The target is a DUF4160 domain-containing protein from Chlorobium.

Target sequence: MPTIRELSNGFRFFFFSFDCNEPMHVHVSKGNNICKFWVEPLSLANNHGFASKELNTIYKIIRIESNIIKSYWYEHCGQ

Starting minibinder sequence: SESLDDLFMRIYFLLSKQLGEEAAEEFMSIFQAMSKKSSGDKAEIRRRFERLLAALEAGDREEARRLLEEMKREAEES

Co-folded model of the target and the binder:
């Protein structure tokens, strides 16, 4: 089941149930834009619309919020 | 062919641009509900996503809204 959470600057973080067999990742949206990051190691997987500055901001947020994001992943995917 | 995840992200992006963030959020909620279905429904989900994507790529906002509403009703019935 996807989980949605808003963080700083209106970025929304969410997951899909279909993806639990993939490496840990998180989707991020704001406004018209959406991207996907692998969490461990932290890296950009896919981007639609975000500029480089925005991607750097998202990267930093995921890094800072890493424990919470991992907790949501494990709850969502049944650790 | 493109994964359901990648297809979702493209549709979300185009919905946000053409119909607004509320439509894109509605689509996310619909996909969330559909993801609870058995794995046997993935081909049908892909077909519906491909129709919606085609409407969005054509700029046919009326058809895109109609398809989104159709999926919403079906997700609520499940």

Every structure and binding outcome here comes from computational prediction, not measurement.

## Design 1: F13N + S16V

On the binder's first helix, F13 rests against target H48 and G49, and S16 against target N32. The F13N + S16V variant should bind far less tightly than the starting sequence, which remains the working design. No reliable complex emerges. Losing the aromatic ring may be responsible, but the replacements are not tested separately.

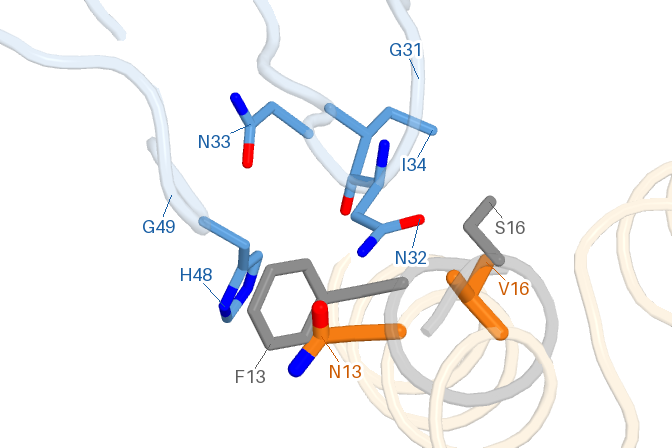
F13N + S16V near target N32, H48 and G49, with old side chains gray, new ones orange and target residues blue. Throughout, dashed lines are the polar contacts of just the one model drawn; the text counts only contacts that most of the models share.

## Design 2: D5Y + K17L

Binder D5 hydrogen-bonds to target H27 and forms a salt bridge with K36, close to the target's acidic D19 and E22. Binder K17 has no lasting contact. With D5Y + K17L, predicted binding worsens greatly, and the binder's placement becomes uncertain. One possible explanation is that tyrosine is too bulky for this polar site.

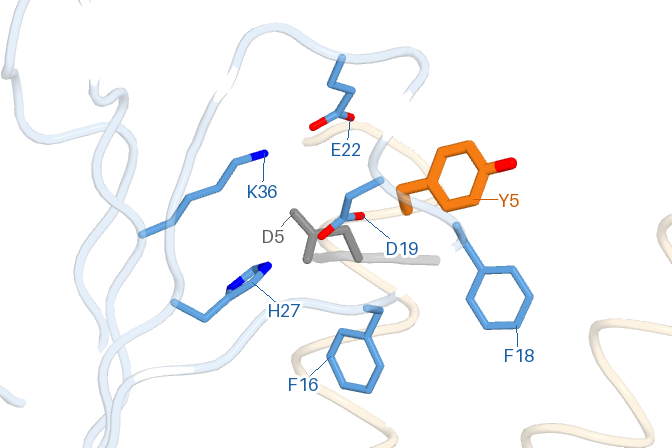
D5Y near target D19, E22, H27 and K36.

## Design 3: F8I

Binder F8 sits against a hydrophobic patch formed by target F14, F16 and I34. F8I yields a binder expected to grip less firmly than the working design. Isoleucine touches target F16 and F18 but leaves F14 and I34, and binder D5 loses its hydrogen bond to target H27. The smaller, branched side chain probably cannot span the patch.

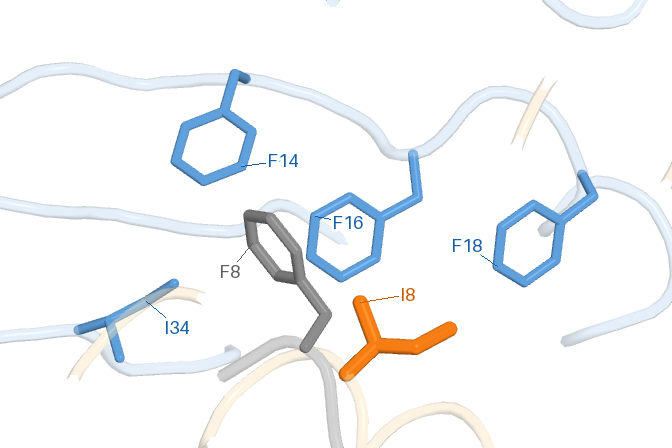
F8I among target F14, F16, F18 and I34.

## Design 4: K17R + F31M

Binder K17 has no steady partner, while F31, on the second helix, lies against target F16 and F18. For K17R + F31M, the prediction is little change, so neither is kept. Arginine also finds no partner, and methionine retains only target F18. A ring at binder position 31 appears dispensable.

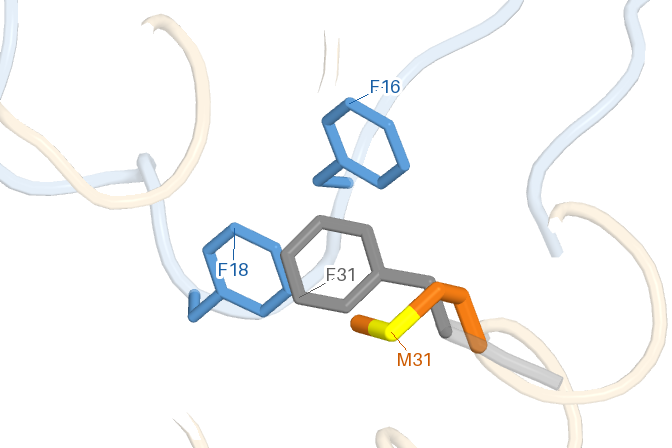
F31M beside target F16 and F18.

## Design 5: F8Y

This replacement adds a hydroxyl to the binder ring that meets target F14, F16 and I34. When F8Y enters the working design, predicted binding declines. Tyrosine keeps those neighbours, but binder D5 loses its hydrogen bond to target H27, and binder F13 leaves target G49. Accommodating a polar group in the hydrophobic patch may shift the helix.

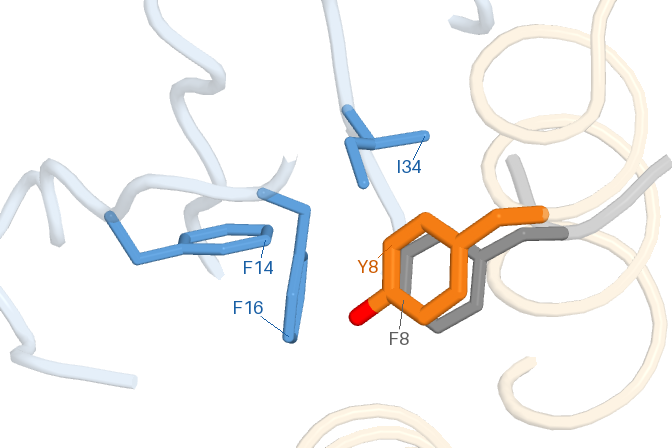
F8Y beside target F14, F16 and I34.

## Design 6: S16T

Binder S16 touches N32 in a target loop. The binder with S16T is a weaker predicted hit than the working design. Threonine adds a methyl group and still touches N32, so the contacts do not explain the decline.

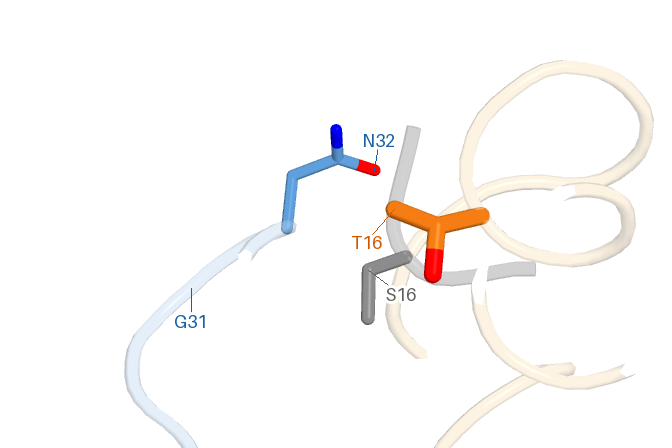
S16T near target G31 and N32.

## Design 7: F13L

Leucine replaces the binder ring lying against target H48 and G49. The F13L variant should bind far less tightly than the working design, and it cannot be placed with confidence. Hydrophobicity alone seems insufficient here. A flat ring may fit better against histidine and the exposed glycine backbone, which would also be consistent with design 1.

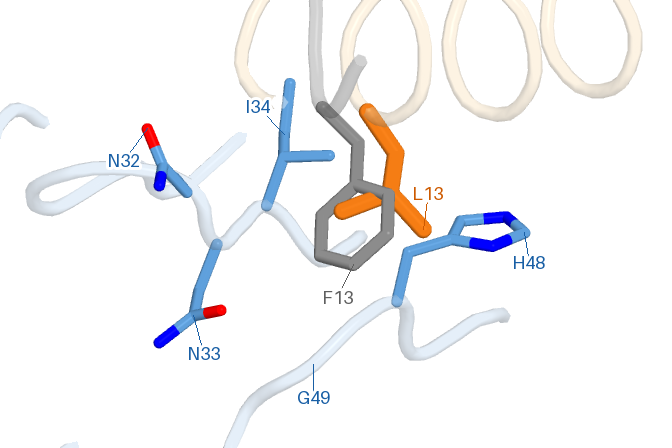
F13L near target I34, H48 and G49.

## Design 8: S16K + F31W

Binder S16 meets target N32, and binder F31 meets target F16 and F18. The computed consequence of S16K + F31W is weaker binding, with no dependable bound arrangement. Both side chains grow, so crowding at either site is plausible.

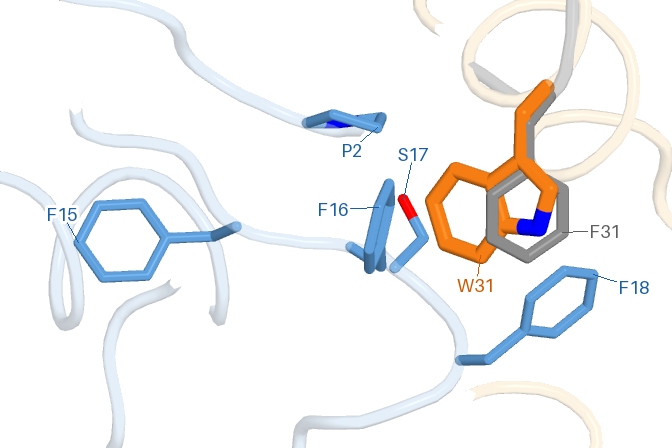
F31W near target F16 and F18, with the variant overlaid on the earlier design's pose.

## Design 9: M28F + L52I

M28, on the binder's second helix, touches target F14, while L52, on its third, makes no steady contact. M28F + L52I yields a binder predicted to grip more firmly, and it becomes the working design.

F28 lies against target R12 as well as F14, and I52 stays out of contact. Binder Y12 gains a hydrogen bond to target R12, and binder Q32 gains one to the backbone of target M1. Aromatic rings pack well against both arginine and phenylalanine, making M28F the likelier contributor, although it is not tested alone.

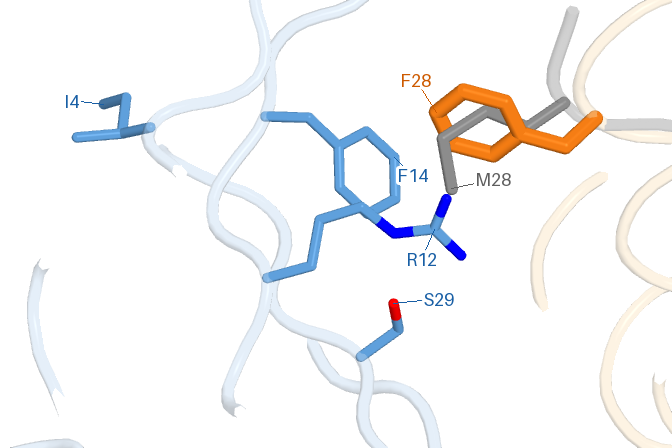
M28F beside target R12 and F14.

## Design 10: F8K + S38K

Binder F8 covers target F14, F16 and I34, whereas S38 lies in a binder loop without a regular partner. The forecast for F8K + S38K is much worse binding, and no trustworthy complex results. Burying a charge in the hydrophobic patch is a likely cause, though S38K may contribute.

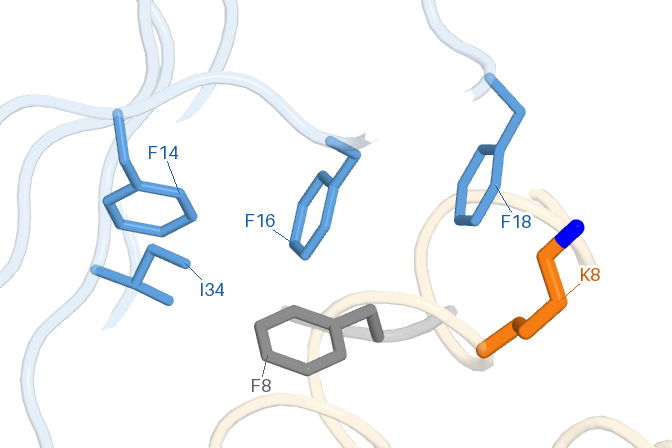
F8K among target F14, F16, F18 and I34.

## Design 11: S35D

S35, on the binder's second helix, touches target F18. When S35D is introduced, predicted binding improves, and the replacement joins the working design. Aspartate nestles against target M1 and S17, hydrogen-bonding to their backbones and to the S17 side chain. Its carboxylate probably reaches hydrogen-bond donors that the shorter serine cannot.

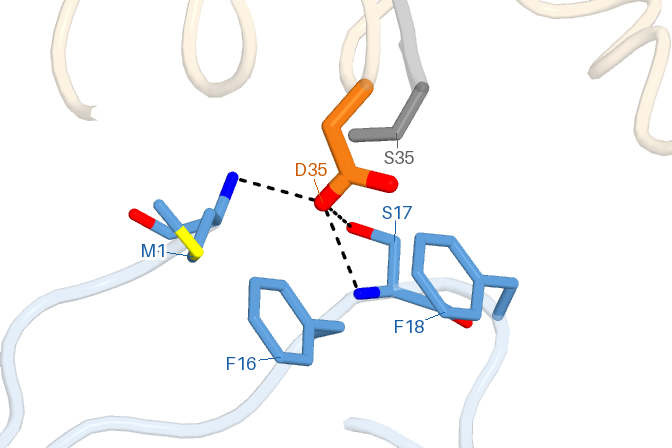
S35D near target M1, S17 and F18.

## Design 12: F28E

Binder F28 now contacts target M1, R12 and F14. With F28E, the binder is a far weaker predicted hit than the working design. Glutamate forms a salt bridge with R12 and still touches F14, but loses M1. Elsewhere, binder D6 loses its salt bridge to target K36. The new charge pair apparently cannot make up for the ring's broad packing surface.

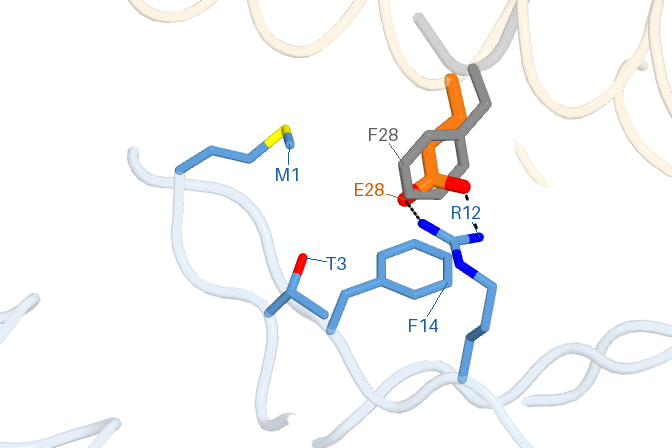
F28E beside target M1, R12 and F14.

## Design 13: M9E + F31M

M9, on the binder's first helix, lies across target strand residues H27, I34, C35, K36 and N46. Binder F31 touches target M1, F16 and F18. The M9E + F31M variant should bind more tightly, and it becomes the working design.

Glutamate preserves much of the packing while hydrogen-bonding to target H27, N46 and the K36 backbone. Binder M31 keeps only target F18, binder S3 gains a hydrogen bond to target E22, and binder Q32 loses its bond to target M1. Because the pair containing F31M in design 4 changes little, a better polar match at position 9 is the likelier explanation, though M9E is never isolated.

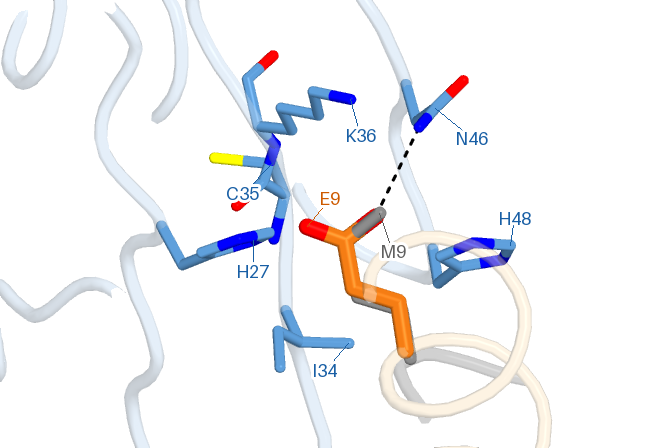
M9E near target H27, I34, K36 and N46.

## Design 14: K17E

This replacement reverses the charge of binder K17, which has no stable target contact. Under K17E, modelled binding holds about level, and the working design is unchanged. Glutamate is equally unengaged, suggesting that charge matters little here.

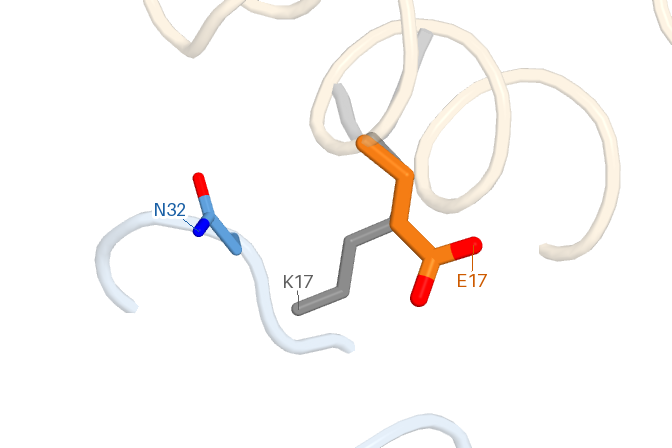
K17E shown with target N32.

## Design 15: L4F + Y12G

Binder L4 touches target F18, while binder Y12 hydrogen-bonds to target R12 and rests on S29 and I34. L4F + Y12G yields a binder expected to grip far less firmly, and its position on the target is unresolved. Glycine removes the side chain and tends to destabilize helices, a plausible cause, but the added bulk of L4F may also matter.

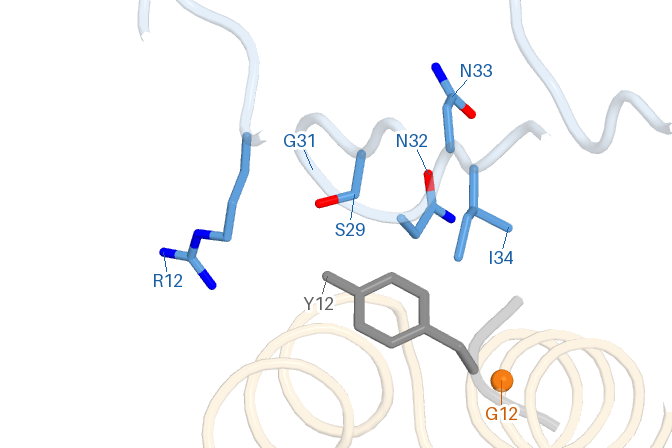
Y12G near target R12, S29 and I34.

## Design 16: S3Q + R10Q

Binder S3, just before the first helix, hydrogen-bonds to target E22, and binder R10 only grazes target H48. In short, S3Q + R10Q is predicted to change little, and it is not carried forward. Q3 touches E22 without the hydrogen bond, while Q10 still only brushes H48. Both positions seem peripheral.

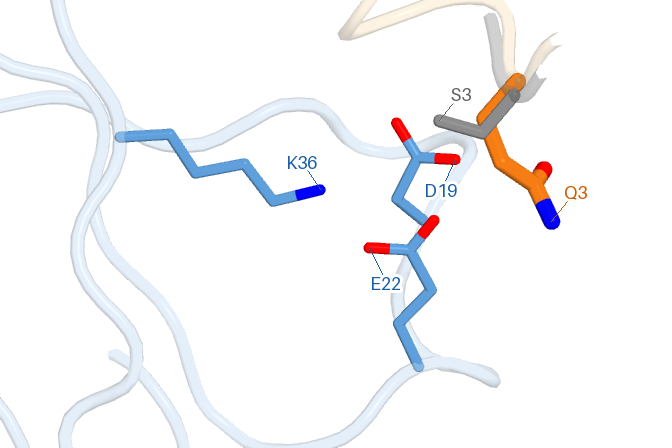
S3Q near target D19, E22 and K36.

## Design 17: D5T + F28Y

Binder D5 now touches target F16 and D19, hydrogen-bonds to H25 and H27, and pairs with K36. Binder F28 meets target M1, R12 and F14. When D5T + F28Y is introduced, predicted binding holds roughly steady, so the working design stands.

Threonine gives up the histidine bonds and salt bridge, but hydrogen-bonds to target D19 and removes a negative charge from an acidic neighbourhood. Tyrosine keeps the ring's contacts and adds a hydrogen bond to target T3. Binder E9 loses its bond to the target K36 backbone. Gains and losses may cancel.

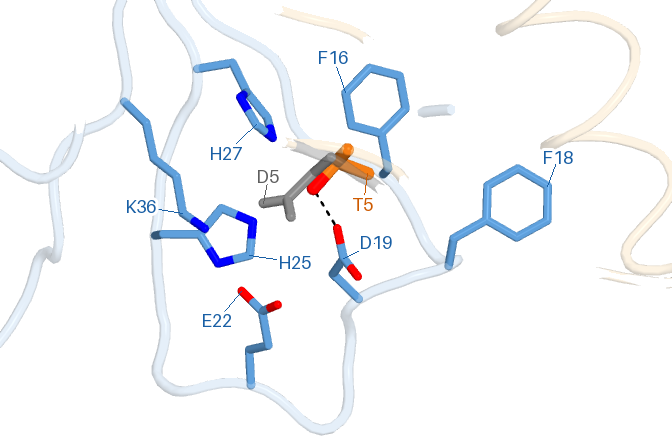
D5T near target D19, H25, H27 and K36.

## What the target asks of a binder

The best is design 13, which carries M9E + M28F + F31M + S35D + L52I. It is predicted to bind far better than the start, with a confidently modelled interface.

Final sequence: SESLDDLFERIYFLLSKQLGEEAAEEFFSIMQAMDKKSSGDKAEIRRRFERILAALEAGDREEARRLLEEMKREAEES

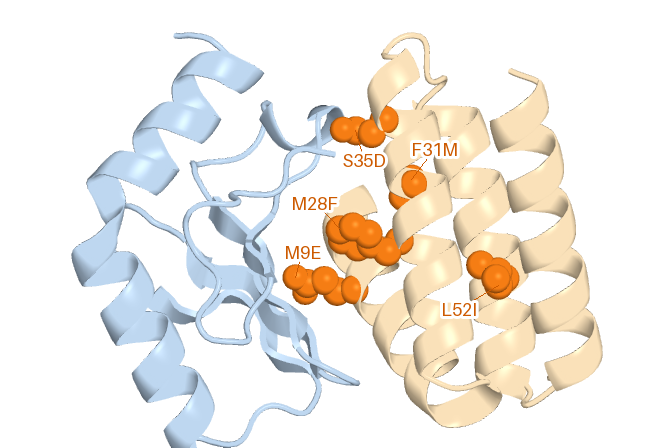
The final complex, with the target pale blue, the binder pale orange and side chains that differ from the start as orange spheres.

The predictions favor an aromatic framework on the binder's first two helices. Phenylalanine suits position 8, against target F14, F16 and I34, and position 13, against target H48 and G49. Position 28 favors a ring against target R12 and F14. Binder Y12, which reaches target R12, S29 and I34, also appears worth keeping, though that evidence comes from paired replacements.

Around these rings, the predictions favor carboxylates with hydrogen-bond partners: binder D35 beside target M1 and S17, and probably binder E9 beside target H27, K36 and N46. A small polar residue seems to suit binder position 5, and serine is preferred at 16. Positions 3, 10, 17 and 31 allow some variation.

The changes to avoid are aliphatic or more polar substitutes for binder F8 and F13, glutamate at 28 despite its salt bridge, and, less certainly, glycine at 12 or a bulky residue at 5.